Molecular recognition between a nanobody and a Streptomyces DUF1871 protein

The target was a DUF1871 family protein from Streptomyces globisporus, or possibly one domain of it. Its site combined loop residues (Ile22, Gly23, Val24, Asp27, Val28, Asp30, Gly65, Leu66) with helical ones (Glu31, Cys34, Glu59, Glu62, His63, Phe64), placing hydrophobic side chains among many carboxylates.

Target sequence: MRTGTGLTEKNLRRLLNEWDPIGVADDVPDEYDCMLAPLLGRLRRGADQAEIADFLRTELVEHFGLTPVPSQPEAMAGRLVALKAEDA

Starting nanobody: QVQLVESGGGLVQAGDSLRLSCAASGRHFSAAIMGWFRQALGKEREFVAVIGGINGKTYYTDSVKGRFTISRDNAKNTVYLQMNSLKPEDTAVYYCARARRFGIRGYPEPSGYAYWGQGTQVTVSS

Here is the predicted structure of the unmutated complex.
């Protein structure tokens, strides 16, 4: 059974594309779709902001080859956890 | 739009070197994943080398490791393949390719490349 409207694939894709750490979402709007299933699973299992930030940092470094400013994955993780809270 | 034009192919003797160039157009070249593929007569197109745009990491098929070097010049929107110690088995049409996505995981699969050049012939005589 699906949760409410806050934590959906559509909303998650929107936030990831707004975030757009590579700067390519205007050309490749599904660039970050590889993170949708892993993030949905983690958020639905109750992962906290620290776990989500660690996942994002790992993806930025290992999948995308970036060197993120430490606050970047932390801030986005906060937005994702807040999205899950809208389901409550 | 993304357009890719290879140059630098030719006829050489075994042991010689060649440098291939791929002039690219399109947005986001400096972040783009660029690869070289080759196709010998009667065979399927095979992966040769790839270079990531963001992290600059390179990967090579085993048969060219130590002999071929992929590089890029972001100021010129160009990718190179330096081919040293050429062998007759390297004879093929060489294609430059650009991935549609910017994450490196999952390459060197040809299905990840959306843009292809027309190819340049490299012939290595024994």
């Amino acid at each position: 059974m699906r949760t409410g409207t806050g934590l959906t694939e559509k909303n998650l894709r929107r936030l990831l594309n707004e975030w757009d750490p590579i700067g390519v979402a205007d050309d490749v709007p599904d660039e970050y779709d590889c993170m949708l299933a892993p993030l949905l699973g983690r958020l639905r299992r109750g992962a906290d902001q620290a776990e989500i930030a660690d996942f994002l940092r790992t993806e930025l470094v290992e999948h995308f080859g970036l060197t993120p400013v430490p606050s970047q994955p932390e801030a986005m993780a906060g937005r994702l956890v807040a999205l899950k809270a809208e389901d409550a | 739009q993304v357009q890719l034009v290879e140059s630098g192919g030719g006829l050489v003797q075994a042991g010689d070197s060649l440098r291939l160039s791929c002039a690219a157009s399109g947005r986001h070249f400096s972040a783009a994943i660029m690869g070289w593929f080759r196709q010998a007569l009667g065979k399927e197109r095979e992966f040769v080398a790839v270079i990531g745009g963001i992290n600059g990491k390179t990967y090579y098929t085993d048969s060219v490791k130590g002999r071929f070097t992929i590089s890029r010049d972001n100021a010129k929107n160009t990718v190179y393949l330096q081919m040293n110690s050429l062998k007759p088995e390297d004879t093929a049409v060489y294609y430059c390719a650009r991935a549609r996505r910017f994450g490196i995981r999952g390459y060197p699969e040809p299905s990840g490349y959306a843009y292809w050049g027309q190819g340049t012939q490299v012939t290595v005589s024994s």

Residues were numbered sequentially along each chain, without an antibody numbering scheme. Every structure and every effect on binding was computed from a predicted interface, not measured. Each mutant carried one or more swaps in the binder and was made from, and compared with, the best design so far.

1. Arg101His changed a CDR3 residue that lay against the target's Asp30, forming a salt bridge and a hydrogen bond to its backbone. Predicted affinity improved, and the swap was kept. The histidine hydrogen-bonded to Asp30 and packed against both it and Glu31, while binder Phe102 lost contact with target Val28. A compact polar ring may have suited this acidic spot better than a long, flexible cation.

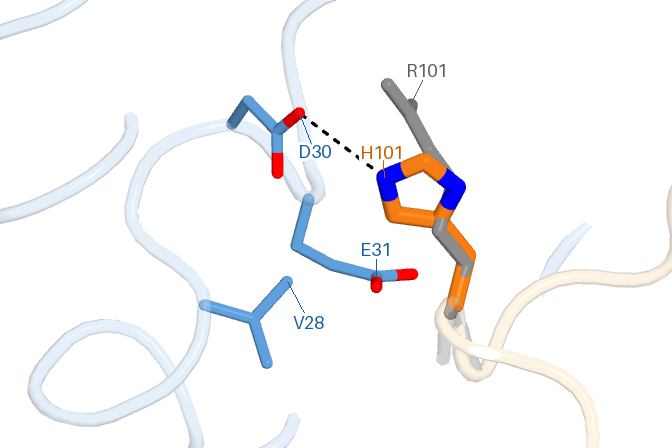
Arg101His beside target Val28, Asp30 and Glu31, with the old side chain gray, the new one orange and target residues blue. The close-ups each come from a single predicted structure, whose polar contacts are dashed; a bond that most other predictions lack is treated as absent in the text.

2. His28Gly, His101Arg and Gly103Asp were combined. CDR1's His28 had rested on target Val24 and Asp27, His101 on Asp30 and Glu31, and the backbone of Gly103 had hydrogen-bonded to Glu31. With these in place, modelled binding fell sharply, and no reliable complex emerged. Arginine at 101 had been tolerated originally, so the likelier causes were the lost ring at 28 or the new carboxylate near target Glu31.

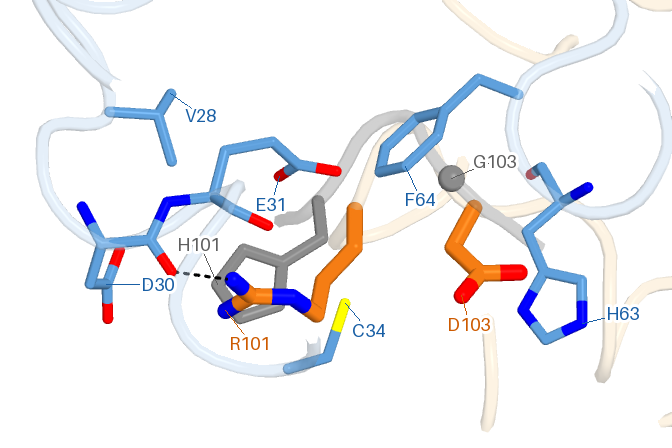
His101Arg and Gly103Asp near target Asp30, Glu31, His63 and Phe64.

3. Phe102Leu was tried alone. This CDR3 ring had packed against target Ile22, Val24 and Glu31, and its backbone had hydrogen-bonded to Glu31. Binding dropped steeply, per the model, which could not place the binder with confidence. Since leucine is also hydrophobic, the patch probably needed the breadth and flatness of the phenyl ring.

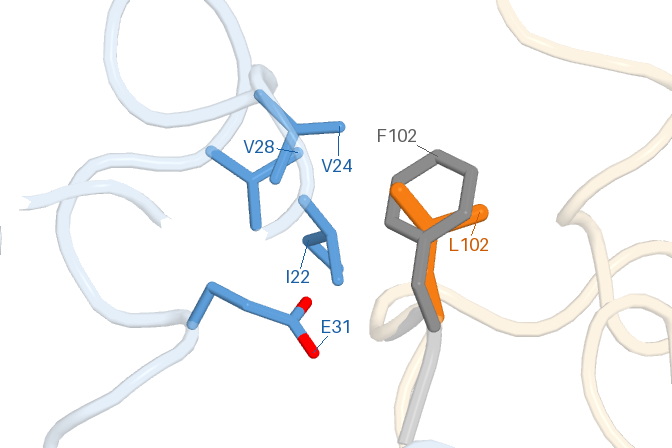
Phe102Leu with target Ile22, Val24, Val28 and Glu31.

4. Ile54Pro altered a CDR2 residue that touched target Ile22, Gly65 and Leu66, while Phe102Arg and Gly103Ala altered the pair bonded to target Glu31. The mutant was expected to grip far more loosely than the best design so far, and its placement was uncertain. A charge on the hydrophobic patch could explain this, as could the backbone restrictions of proline or alanine.

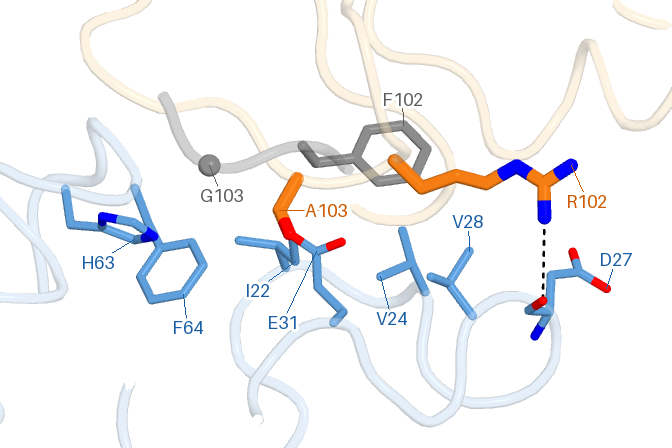
Phe102Arg and Gly103Ala among target Ile22, Val24, Glu31 and His63.

5. Ile54Leu rearranged the branching of the side chain on target Ile22, Gly65 and Leu66. Predicted affinity was essentially unchanged, and isoleucine stayed. Leucine kept the Ile22 contact and exchanged the other two for Phe64, suggesting that this surface accepted more than one hydrophobic shape.

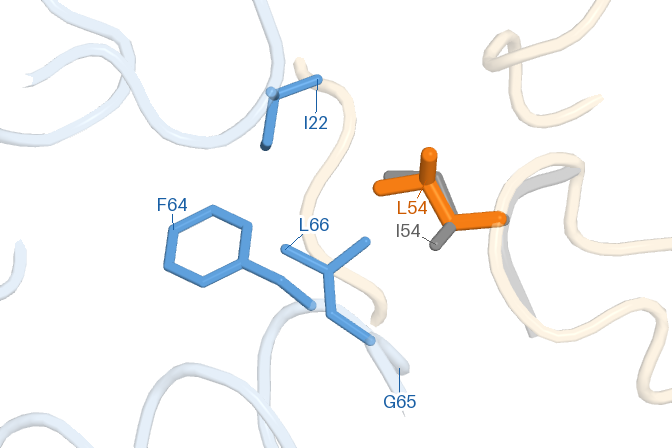
Ile54Leu with target Ile22, Phe64, Gly65 and Leu66.

6. Arg100Asp, Phe102His and Gly103Tyr came together in CDR3. Arg100 had formed a salt bridge with target Asp30, Phe102 had covered Ile22 and Val24, and Gly103 had bonded to Glu31. Computed binding fell a long way, leaving no dependable structure. Charge repulsion, a more polar ring and crowding were all plausible causes that could not be separated.

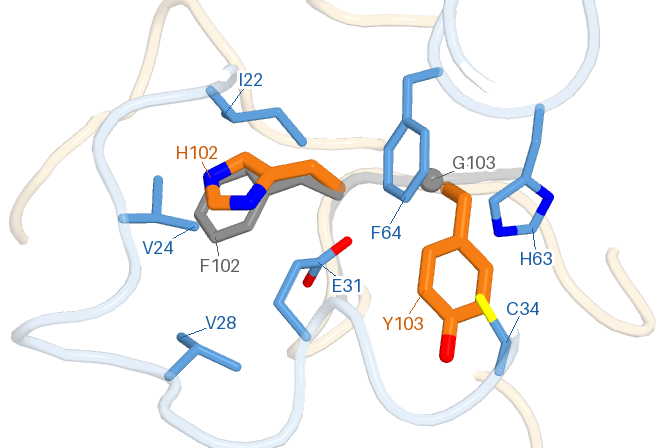
Phe102His and Gly103Tyr, laid onto the earlier design's pose, near target Ile22, Val24, Glu31 and Phe64.

7. Arg100Thr, His101Asn and Phe102Ile replaced the two residues facing target Asp30 and the ring on Ile22 and Val24. Binding dropped heavily in the prediction, with no trustworthy binding mode. The result echoed Phe102Leu, although shortening the neighbouring side chains may have contributed.

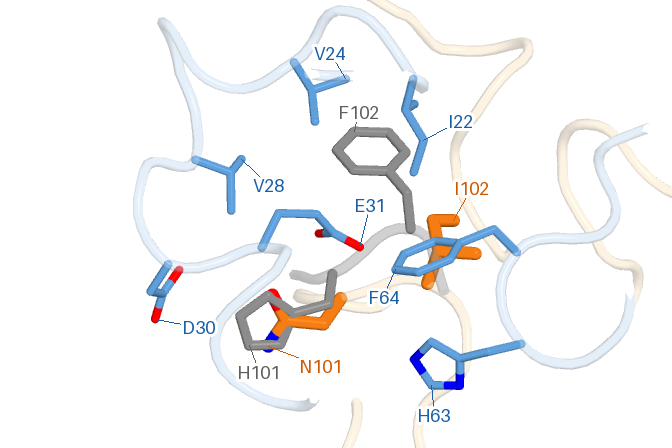
Phe102Ile and His101Asn, laid onto the earlier design's pose, near target Ile22, Val24, Asp30 and Glu31.

8. His28Ala, Ala31Ser and Arg105Leu spanned CDR1 and CDR3. His28 had touched target Val24 and Asp27, Ala31 had no steady partner, and Arg105 had lain against His63. The modelled grip was much looser, and the complex was poorly defined. Removing a ring at one edge of the site and a positive charge at another seemed more consequential than adding the serine.

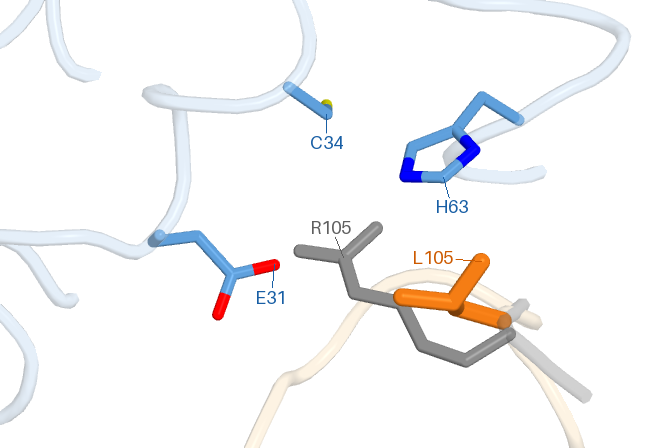
Arg105Leu with target Glu31, Cys34 and His63.

9. Arg27Thr changed the CDR1 residue salt-bridged to target Asp27, while His101Tyr and Gly103Leu changed residues contacting Asp30 and Glu31. Predicted affinity was greatly reduced, and no convincing arrangement was found. The lost charge pair or the added bulk in CDR3 may have been responsible.

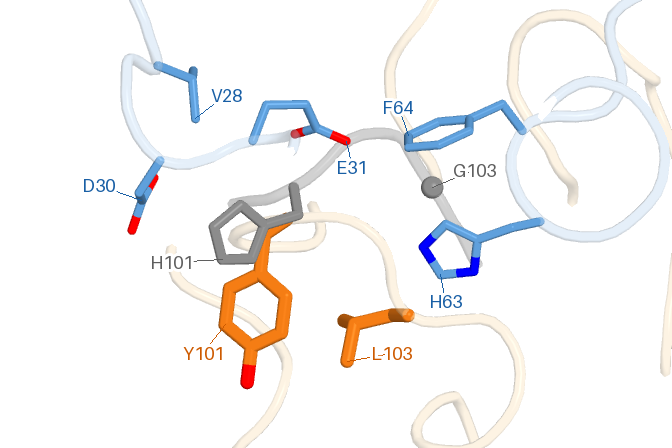
His101Tyr and Gly103Leu, laid onto the earlier design's pose, near target Asp30, Glu31, His63 and Phe64.

10. His28Tyr, Gly52Leu and Ile54Phe enlarged residues in CDR1 and CDR2. His28 had sat on target Val24 and Asp27, Ile54 on Ile22, Gly65 and Leu66, and Gly52 had no regular partner. Modelled binding rose, and all three were carried forward. Tyr28 preserved the packing and added a hydrogen bond to Asp27, Phe54 covered Ile22 and Leu66, and Leu52 made no steady contact. Binder Arg105 also reached target Cys34, while Arg27 kept its salt bridge but lost its packing. The aromatic rings offered a plausible explanation, though neither was tested alone.

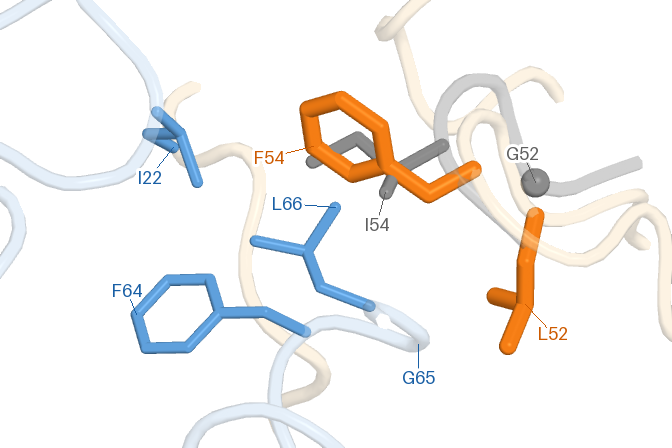
Ile54Phe and Gly52Leu near target Ile22, Phe64, Gly65 and Leu66.

11. Arg27Lys exchanged the cation paired with target Asp27, accompanied by Ala31Ser and Ala99Gly at positions without steady target contacts. Binding rose, per the model, and this mutant became the best design so far. Lys27 maintained the salt bridge, and the other two remained out of contact. Binder Arg105 left target Glu31 and Cys34, gaining a salt bridge with Glu59 and a backbone hydrogen bond to His63, while Gly103 lost its bond to Glu31. CDR3 may have settled differently, but the contacts did not show which swap helped.

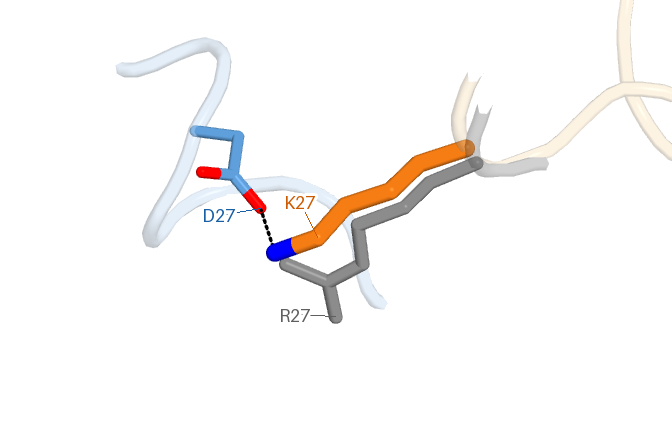
Arg27Lys beside target Asp27.

12. Tyr28Ser, Phe54Glu and Arg105His touched all three loops. The old residues had engaged, respectively, target Val24 and Asp27, Ile22 and Leu66, and Glu59 and His63. The mutant was predicted to hold the target far more loosely. Ser28 had no steady partner, Glu54 only grazed Gly65, His105 lay against Cys34, and binder Lys27 lost its salt bridge. New contacts from binder Leu52 and Asn55 around target Val61 and Gly65 apparently could not replace two rings and two charge pairs.

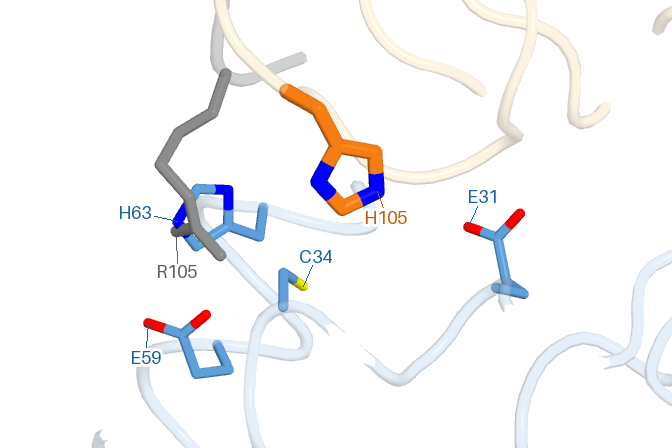
Arg105His with target Glu31, Cys34, Glu59 and His63.

13. Phe102Asp, Gly103Thr and Arg105Tyr were combined. Phe102 had covered target Ile22 and Val24, Gly103 had brushed Glu31, His63 and Phe64, and Arg105 had engaged Glu59 and His63. Computed affinity was much reduced, with no settled pose. Putting a carboxylate between hydrophobic residues and target Glu31 was probably costly, and removing a cation may have compounded it.

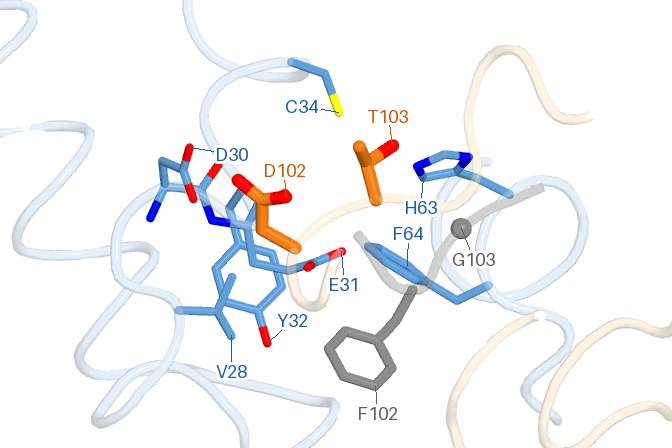
Phe102Asp and Gly103Thr, laid onto the earlier design's pose, near target Val28, Asp30, Glu31 and His63.

14. Arg100Lys changed a residue that by then only skimmed target Val28. Predicted binding stayed level, and arginine was retained. Lysine made similarly faint contact with Val28 and Glu31, consistent with a peripheral position where either cation would serve.

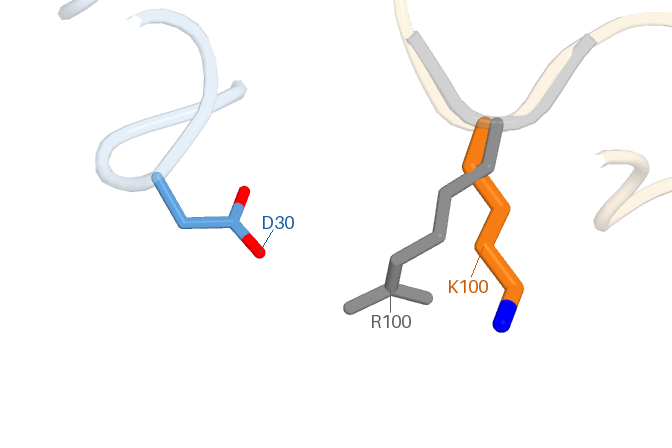
Arg100Lys near target Asp30.

15. Lys57Ser and Pro110Ile, at CDR2 and CDR3 positions with no steady target contact, were joined by Arg100Lys at the fringe of target Val28. Binding held steady, per the model, and none was adopted. Ser57 and Ile110 stayed clear of the target and Lys100 still just reached Val28, so the interface probably changed little.

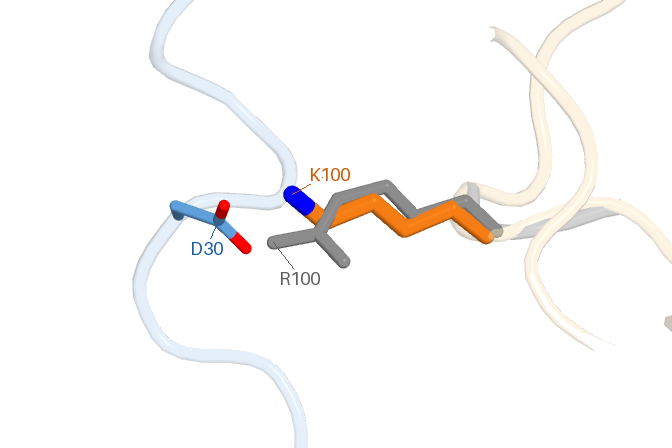
Arg100Lys near target Asp30 in the triple mutant.

16. Phe54Gly, Gly103Thr and Ile104Thr came together. Phe54 had covered target Ile22 and Leu66, Gly103 had lightly touched Glu31, His63 and Phe64, and Ile104 had packed on His63 and bonded to it through the backbone. The expected grip was far looser. Both threonines hydrogen-bonded to His63 and Thr103 packed on Phe64, but Gly54 hardly reached Gly65. Binder Asn55 gained a backbone bond to Gly65, while Arg105 traded its bond to His63 for contact with Cys34. The added polar contacts seemingly did not offset the lost hydrophobic surface.

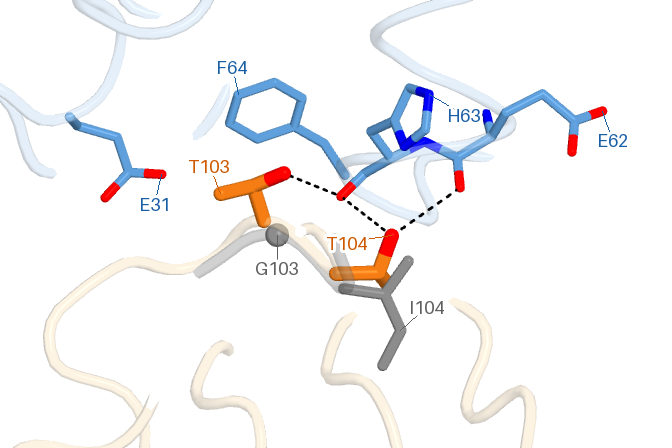
Ile104Thr and Gly103Thr with target Glu31, Glu62, His63 and Phe64.

17. Tyr28Trp, Phe102Trp and Gly103Ala enlarged the ring on target Val24 and Asp27, the ring on Ile22, Val24 and Glu31, and the glycine near Phe64. Predicted affinity was sharply reduced. Trp28 kept its packing but lacked the hydrogen bond, Trp102 additionally reached Val28, and Ala103 packed on Phe64 and bonded to Glu31 through its backbone. However, binder Arg105 left target His63 for Cys34, and Ile104 lost a bond to His63. The extra bulk may have displaced that stretch of CDR3.

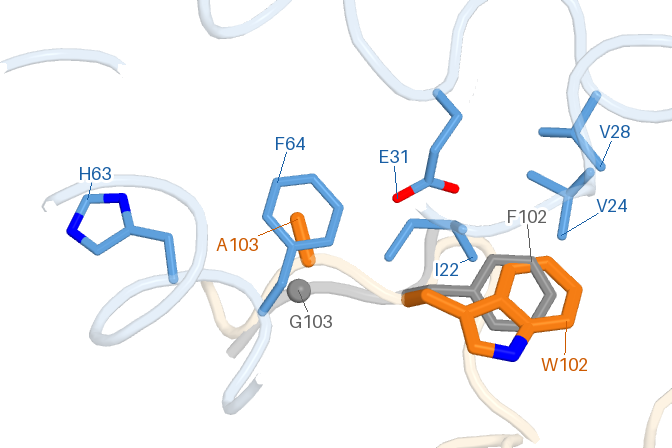
Phe102Trp and Gly103Ala among target Ile22, Val24, Val28, Glu31 and Phe64.

The best design overall was mutant 11, which carried Arg27Lys, His28Tyr, Ala31Ser, Gly52Leu, Ile54Phe, Ala99Gly and Arg101His. It was predicted to bind far better than the starting nanobody, and its interface was modelled with confidence.

Final sequence: QVQLVESGGGLVQAGDSLRLSCAASGKYFSSAIMGWFRQALGKEREFVAVILGFNGKTYYTDSVKGRFTISRDNAKNTVYLQMNSLKPEDTAVYYCARGRHFGIRGYPEPSGYAYWGQGTQVTVSS

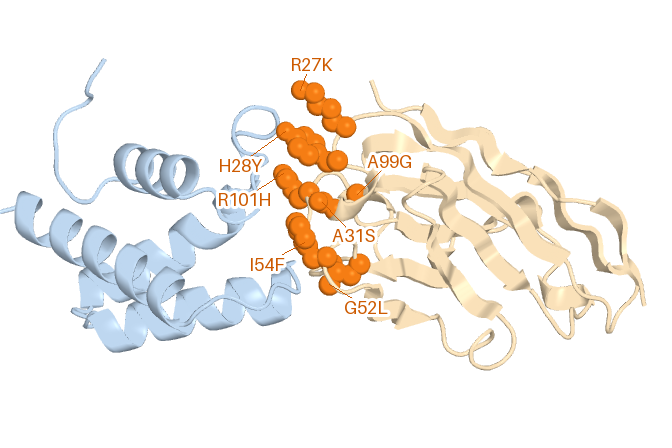
The final complex, with the target pale blue, the binder pale orange and side chains that differ from the start as orange spheres.

For this target, the predictions favored hydrophobic cover flanked by partners for its carboxylates. The clearest preference was for binder Phe102 over target Ile22 and Val24, where even leucine was a poor substitute. Binder position 54 suited a sizeable hydrophobic side chain near target Ile22, and position 28 an aromatic ring on Val24, with tyrosine also able to bond to Asp27. Binder His101 was preferred to arginine at target Asp30, a cation at 27 paired with target Asp27, and binder Ile104 and Arg105 held target His63, the arginine also pairing with Glu59. Binder positions 57 and 110 appeared tolerant, and 100 accepted either cation.

The predictions argued against shrinking the binder's contact rings, introducing acidic residues at the interface, or replacing Arg105 or Gly103. Every mutant with a side chain at 103 fared much worse, even when it added contacts. Apart from Phe102Leu, however, these warnings rested on combined swaps and could not be pinned on any single position.